# A three-helix minibinder for an arginine-rich strand surface on a cyclic phosphodiesterase

The target is RNA 2',3'-cyclic phosphodiesterase from Pseudomonadota, an enzyme whose family carries two His-x-Thr motifs in its active site. All the structures and binding effects below were computed, and none has been tested in the laboratory.

Target sequence: MPRLFIALPVPEEVAAELTALQSGVPDARWTAPENFHVTLCFAGEVDGGTMRDLEEELSDAAGPKFTVTLAGVEQFSSGKQPRALAALVQKSDALDRLQQKVSTIARHCGIEVERRKFRPHVTLARFRAGAETGHHIAQFMSSHAQFRAGPWVAEHFSLYSSRSGRNGSIYTEETAYHLTY

Starting binder, 72 residues: DDDEIAEALIEVMRYQLRHGIFRYYDDVADAAIEQLQRLRAEGNPLAAELDDALFEYWEYGDDFYFFSRDRR

Predicted complex (target, then binder):
Amino acid sequence: MPRLFIALPVPEEVAAELTALQSGVPDARWTAPENFHVTLCFAGEVDGGTMRDLEEELSDAAGPKFTVTLAGVEQFSSGKQPRALAALVQKSDALDRLQQKVSTIARHCGIEVERRKFRPHVTLARFRAGAETGHHIAQFMSSHAQFRAGPWVAEHFSLYSSRSGRNGSIYTEETAYHLTY
Amino acid sequence: DDDEIAEALIEVMRYQLRHGIFRYYDDVADAAIEQLQRLRAEGNPLAAELDDALFEYWEYGDDFYFFSRDRR
Repeated sequence: MPRLFIALPVPEEVAAELTALQSGVPDARWTAPENFHVTLCFAGEVDGGTMRDLEEELSDAAGPKFTVTLAGVEQFSSGKQPRALAALVQKSDALDRLQQKVSTIARHCGIEVERRKFRPHVTLARFRAGAETGHHIAQFMSSHAQFRAGPWVAEHFSLYSSRSGRNGSIYTEETAYHLTY
Repeated sequence: DDDEIAEALIEVMRYQLRHGIFRYYDDVADAAIEQLQRLRAEGNPLAAELDDALFEYWEYGDDFYFFSRDRR
């Protein structure tokens, strides 16, 4: 059964700006540029019928185009154990509304989507347990505190399938849903 | 047996990831980190499987939960 998520893509020129951040932290597993995204909803592994329903119904989430801006970076950790580094997305009402529509549609298709506060971001790096890079992460955070990229116009969101590859996760865009004016 | 807790955590993380349900996410992740430290100190080959399961679990769980809780 395919593992599914719904996300906004990151334009190529913004992906290049994100790639320029990806150094100076030992043991970081840097996100490949083709894998940069803003997650709207994680659906997990679903059967083919549920996937077909989700794929069809996601067109109902389509709405106006809107701008996306990246501003700042943040670290996620369990105590001293680093887990991820991310670029933050500036909040916008339009992005929040899209995320809510996508989550509602997923639940309507029978997918169990937990109710959590939406905090959009683009993951830059992940760490395996045992990584000891706290000093370098502090330097990374300080050096990039004023990072900004965009604004860009979000023109579509997509349903992705995910599988494990030899060099990390491989994402396949199953369906794109174009936003309109 | 001695490996029972680590094997149960692997199964739980894989189940939750399959179903997109991350209940007790921080507790599960913290327990897995603790067990991984123990297995590595013992030279236990189960460490490699637990490490891989945890890393995959974090990939999707952190993406969804990373900013869904209060900052500490």

The site is mostly β-strand, and it poses a mixed problem. Target arginines R3, R83, R126 and R128 call for acidic partners, while target E45 and E112 call for basic ones. Between them lie greasy patches around target F42, F76 and F127, which need nonpolar cover. The active-site residues H37, T39, H121 and T123 add polar groups.

The starting binder met this mainly with its third helix. Binder D51, D52, E56, E59 and D62 faced the arginines, with the aromatic residues F55, W58 and Y60 set among them. R18, on the first helix, and R23, in the loop after it, paired with target E45 and E112.

In each round, changes were made to the parent sequence, meaning the best design so far, and were kept only if the result ranked above it.

## Round 1: F22I

F22I, in the loop after the first helix, was predicted to bind worse than the parent sequence. F22 had covered target F42, and its backbone had hydrogen-bonded to target E114. I22 lost both interactions and only grazed E114. F55 also lost its backbone hydrogen bond to target R126. The smaller, non-aromatic side chain probably left F42 poorly covered. F22 stayed.

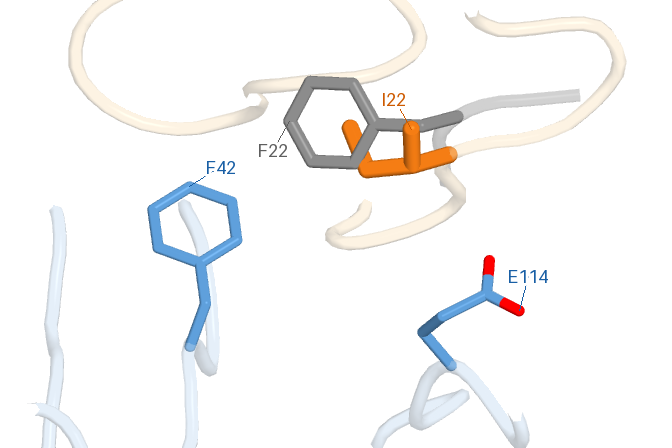
Close-up of F22I with target residues F42 and E114; the old side chain is gray, the new one orange and the target blue. Dashes in these pictures mark polar contacts in a single prediction; the text counts only contacts that most of the models share.

## Round 2: D30N

D30N, on the second helix, was predicted to be harmless, ranking about level with the parent sequence. D30 had made only slight contact with target S78, whereas N30 hydrogen-bonded to it. Nearby, the backbones of W58 and E59 gained hydrogen bonds to target R126 as F55 lost its own. The new bond may simply have added too little to matter at the edge of the interface. The change was not carried forward.

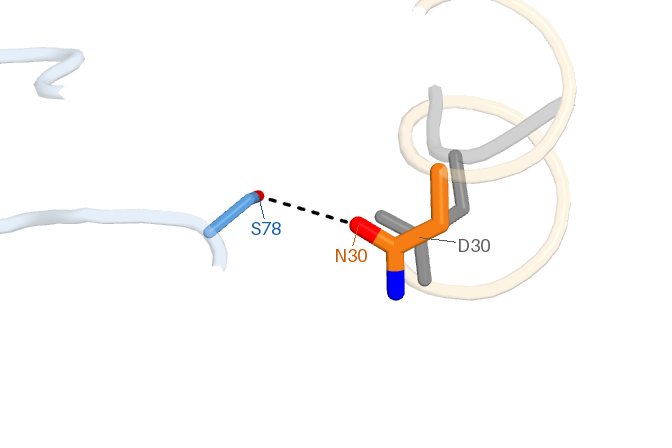
Close-up of D30N with target residue S78.

## Round 3: F22L + L36Q + R71E

F22L + L36Q + R71E, spread over the first loop, the second helix and the C-terminal tail, brought a large predicted loss. L22 still lay against target F42 but lost the backbone hydrogen bond to E114. Position 36 touched target A129 only lightly before and after. E71 came near target K117 and R119, where R71 had held no steady contact. R40 also lost its hydrogen bond to the backbone of A129. The three changes were not separated, so none can be blamed alone, and the parent sequence stood.

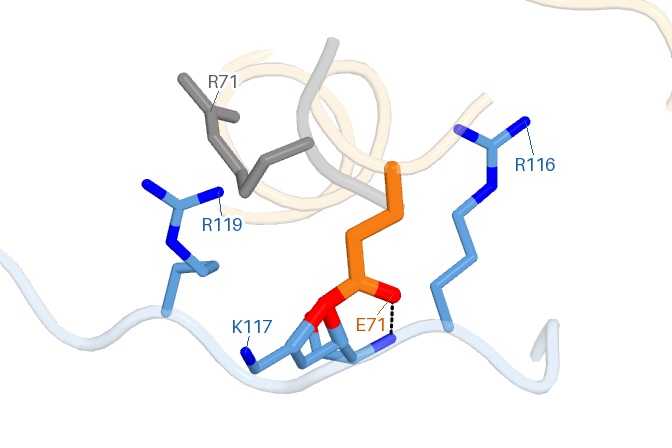
Close-up of R71E with target residues K117, R119 and R116, the old binder laid onto the new pose.

## Round 4: A29S

A29S, on the second helix, was predicted to be strongly harmful. A29 had made only slight contact with target R83. With S29 the modelled complex was too uncertain for its contacts to be read, so they cannot explain the size of the drop. A29 was retained.

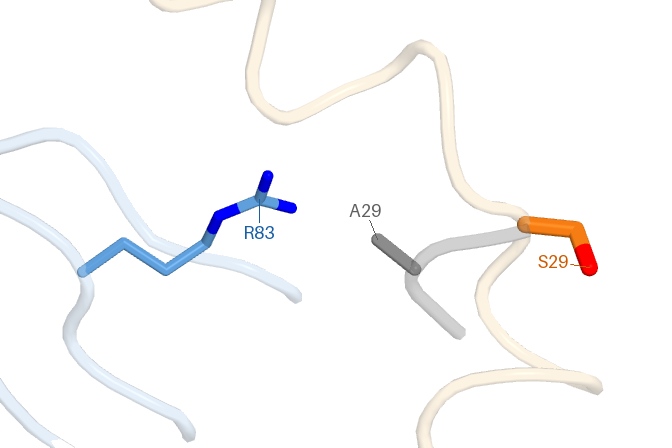
Close-up of A29S with target residue R83, the variant laid onto the earlier design's pose.

## Round 5: Y25F + Y60W

Y25F + Y60W, on the second and third helices, gave a predicted gain and became the new parent sequence. Y25 had hydrogen-bonded to target R83; F25 gave that up and rested against the same arginine. Y60 had covered target R3 and F42 and hydrogen-bonded to S162. W60 lost that bond but reached further, adding target F5 and Y171. The broader aromatic surface probably suited this patch, although this round alone could not divide the credit between the two changes.

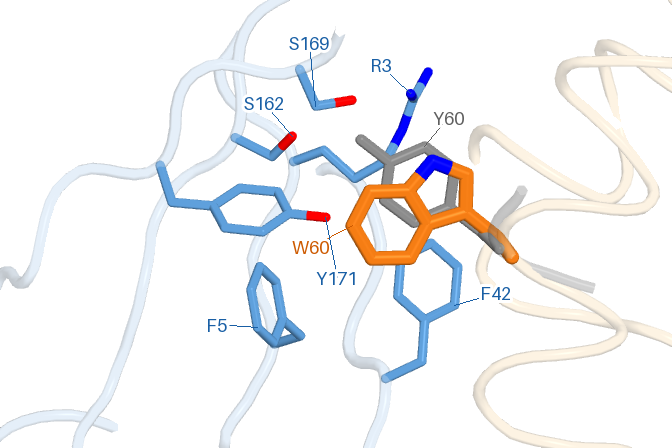
Close-up of Y60W with target residues R3, F5, F42, S162, S169 and Y171.

## Round 6: L17V + F64H + F66G

L17V + F64H + F66G was predicted to bind better than the parent sequence, and all three changes were carried forward. V17, on the first helix, touched target R3 and F42 more lightly than L17 had. G66, near the C-terminus, gave up most of the contact F66 had made with target E74, F76, L88 and R119. On the third helix, H64 kept hold of target C41 and F42, released L40, and hydrogen-bonded through its side chain to the backbone of F42. Elsewhere, W58 gained contact with S78, and the backbone of F67 hydrogen-bonded to R83. H64 may have helped by adding polarity beside exposed strand backbone, but the changes were never tested apart.

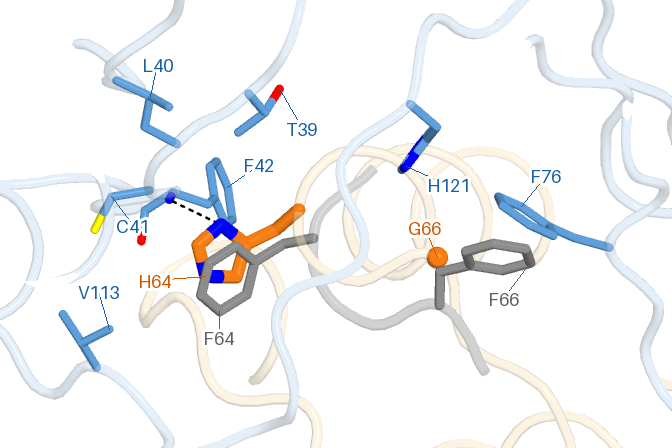
Close-up of F64H and F66G with target residues L40, C41, F42, F76 and H121 among those drawn.

## Round 7: Y65Q

Y65Q, near the end of the third helix, left predicted binding essentially unchanged. Y65 had lain against target R116; Q65 made only light contact with R116, K117 and R119. F67 gained contact with R119, while D62 and D63 lost hydrogen bonds to H121 and H37. Losing the ring at this edge seems to have cost little. Y65 remained in the parent sequence.

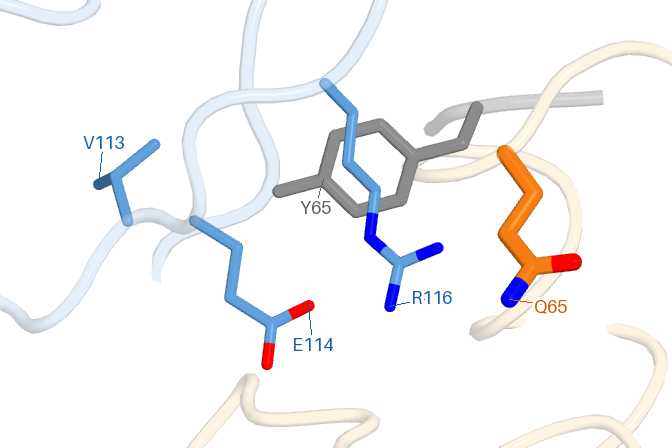
Close-up of Y65Q with target residues V113, E114 and R116.

## Round 8: W60Y

W60Y, which restored the original residue on the third helix, was predicted to bind worse. Y60 recovered its hydrogen bond to target S162 but lost contact with F5, keeping only R3 and F42 as packing partners. D63 also lost its hydrogen bond to T39. This round isolated position 60, and it suggests that tryptophan's larger surface was worth more here than tyrosine's hydroxyl. W60 stayed.

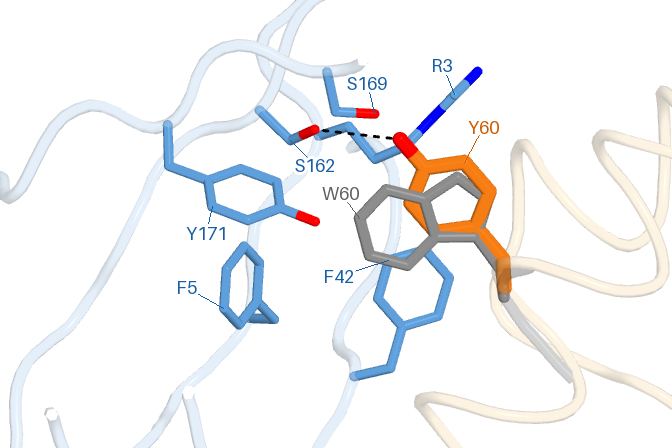
Close-up of W60Y with target residues R3, F5, F42, S162, S169 and Y171.

## Round 9: D51K + S68N + R71K

D51K + S68N + R71K was predicted to be harmful. D51, on the third helix, had formed a salt bridge with target R128; K51 put a second positive charge beside that arginine. N68 and K71, in the tail, made little or no contact, much like the residues they replaced. W58 also let go of S78. The charge clash at position 51 is the likeliest cause, though it was not tested alone. None of the changes was kept.

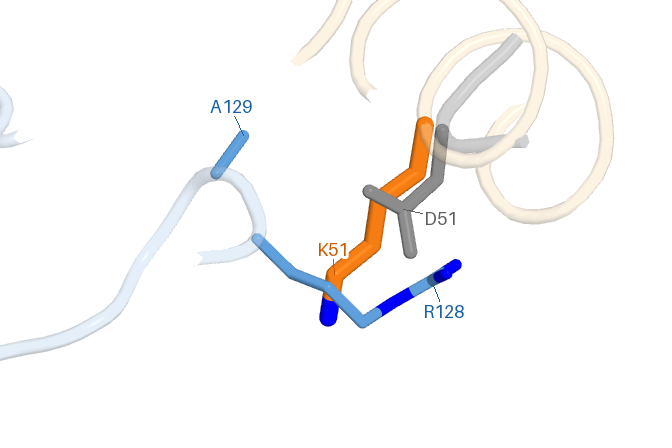
Close-up of D51K with target residues R128 and A129.

## Round 10: A29Y + Y65Q + R71E

A29Y + Y65Q + R71E produced a large predicted loss. A29 had lightly touched target S78, Y65 had rested on R116, and R71 had brushed K117. The modelled complex was again too uncertain to show what replaced those contacts. Y65Q had been neutral by itself in Round 7, which directs suspicion to the other two changes without settling between them. The parent sequence was unchanged.

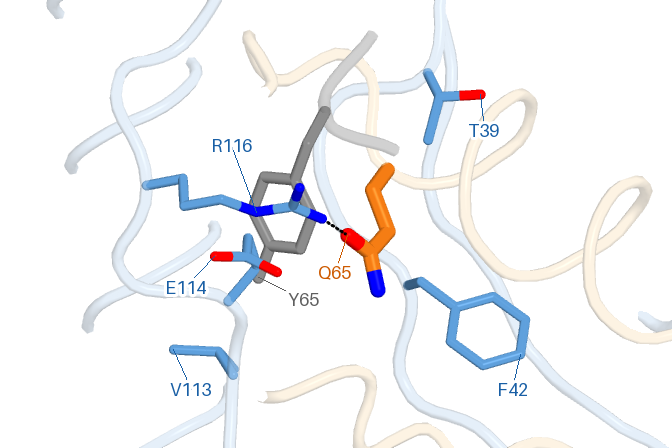
Close-up of Y65Q, made together with A29Y and R71E, with target residues T39, F42, V113, E114 and R116.

## Round 11: Y24E

Y24E, in the loop before the second helix, was predicted to be harmless, with no real shift in rank. Neither Y24 nor E24 had a steady contact with the target. The backbone of F67 lost its hydrogen bond to R83, with no visible penalty. A side chain this far from the target probably has little direct influence on binding. Y24 stayed.

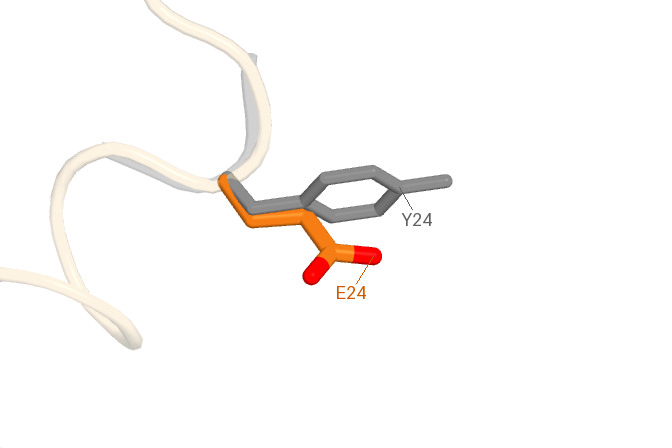
Close-up of Y24E, where no target residue is close enough to be drawn.

## Round 12: G61F

G61F, on the third helix, was predicted to be helpful and joined the parent sequence. G61 had no steady contact with the target, and F61 only brushed R83 and R116. Around it, W58 exchanged its contact with S78 for a hydrogen bond to the backbone of F127, and D62 moved against A84. These modest shifts do not fully explain the gain.

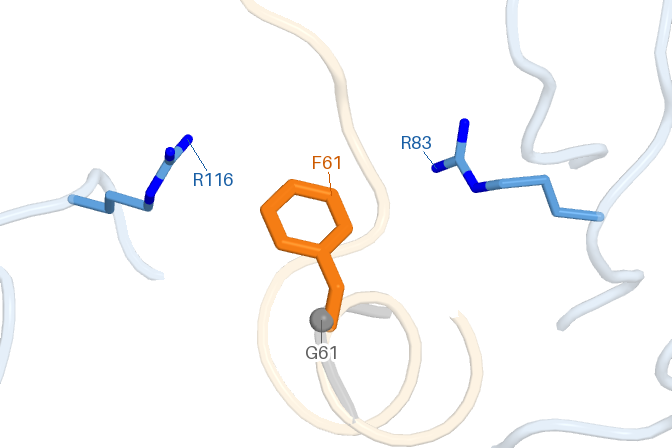
Close-up of G61F with target residues R83 and R116.

## Round 13: R18I + E59D

R18I + E59D, on the first and third helices, was predicted to bind far worse. I18 kept both its backbone hydrogen bonding with target E45 and its contact with that residue, but it lacked arginine's positive charge. D59 kept the salt bridge to R126 but lost the hydrogen bond to S169, perhaps because its side chain is shorter. The two effects cannot be separated, and both original residues were retained.

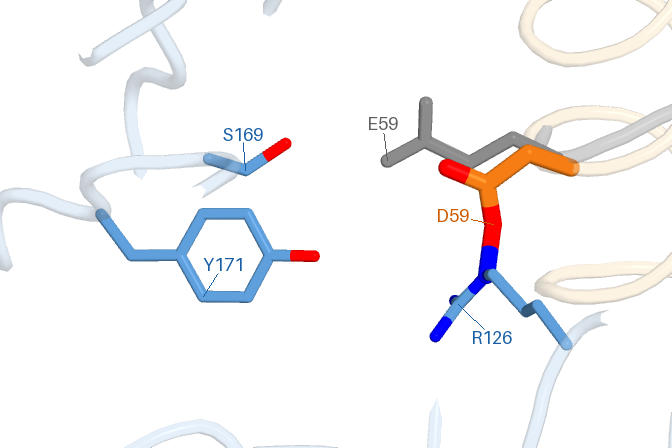
Close-up of E59D with target residues R126, S169 and Y171.

## Round 14: I21T + F55Q + F61I

I21T + F55Q + F61I led to a large predicted loss. T21, in the first loop, kept target E112 but lost E114. F55, on the third helix, had covered R29, R126, F127 and R128; Q55 held only R128, and the backbone hydrogen bond to R126 disappeared. I61 still brushed R83 but no longer R116. Replacing a broad aromatic ring with a polar chain at position 55 removed the most contact, yet the blame remains shared. All three changes were dropped.

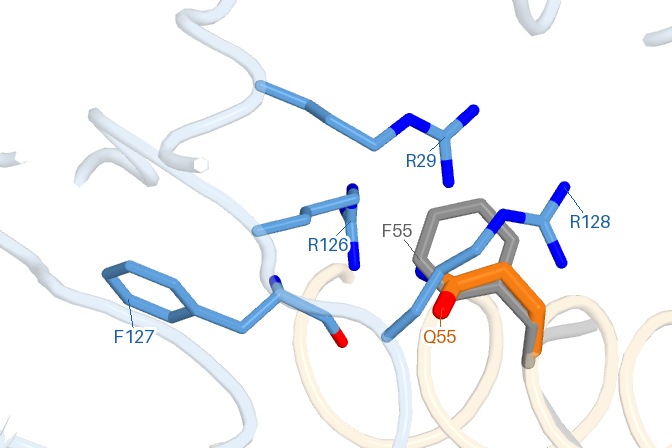
Close-up of F55Q with target residues R29, R126, F127 and R128.

## Round 15: H19R

H19R, on the first helix, was predicted to make no real difference. H19 had lightly touched target A43, G44 and E112, while R19 formed a salt bridge with E112. In exchange, R23 lost its backbone hydrogen bond to E114, and W58 lost its bond to the backbone of F127. The new charge pair was probably offset by those losses. H19 stayed.

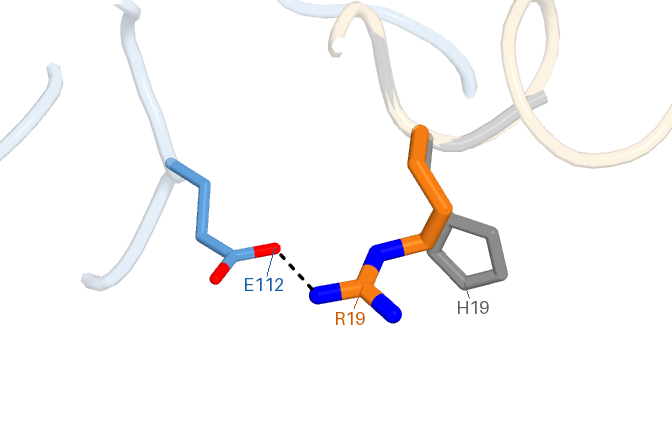
Close-up of H19R with target residue E112.

## The overall best design

The best design was the parent sequence set in Round 12, carrying L17V, Y25F, Y60W, G61F, F64H and F66G. It was predicted to bind far better than the starting binder.

Final binder: DDDEIAEALIEVMRYQVRHGIFRYFDDVADAAIEQLQRLRAEGNPLAAELDDALFEYWEWFDDHYGFSRDRR

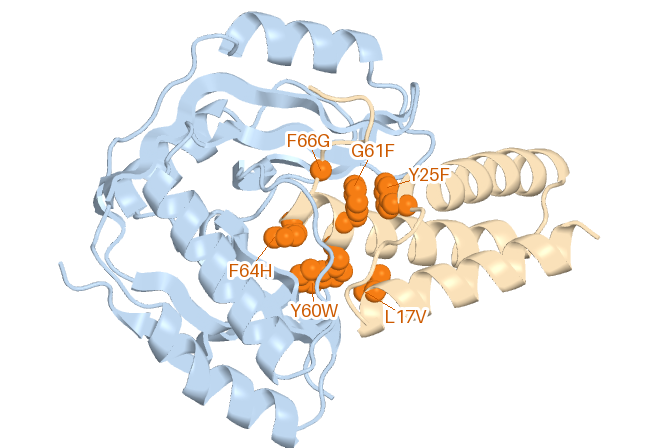
The whole final complex, with the target in pale blue, the binder in pale orange and the side chains that differ from the start shown as orange spheres.

## What this target wants from a binder

The predictions favor a third helix that alternates acids with large aromatics. Position 60 has the clearest evidence: tryptophan, spread over target R3, F5, F42 and S162, outranked tyrosine in a direct swap. Position 22 favors phenylalanine against target F42, since isoleucine alone was worse. F55 appears to want a broad aromatic too, though its only replacement came with other changes.

Acids at 51, 52, 56, 59 and 62 match the target's arginines. Lysine at 51 and the shorter aspartate at 59 both appeared in losing combinations, so keeping D51 and E59 is the cautious choice. R18 and R23 supply the opposite charge for target E45 and E112. Phenylalanine at 61 was favored over glycine, for reasons the contacts leave unclear. Histidine at 64 is promising but unproven alone, and its hydrogen bond to the F42 backbone was absent from the final model.

Position 29 is best left as alanine: serine alone was strongly unfavorable, and tyrosine appeared in another heavy loss. Positions 19, 24, 30 and 65 each tolerated the one substitution tried alone, which makes them reasonable places to adjust other properties. The predictions warn most against trimming the central aromatics, placing positive charge beside target R128, and counting on one new polar contact at the rim to improve binding.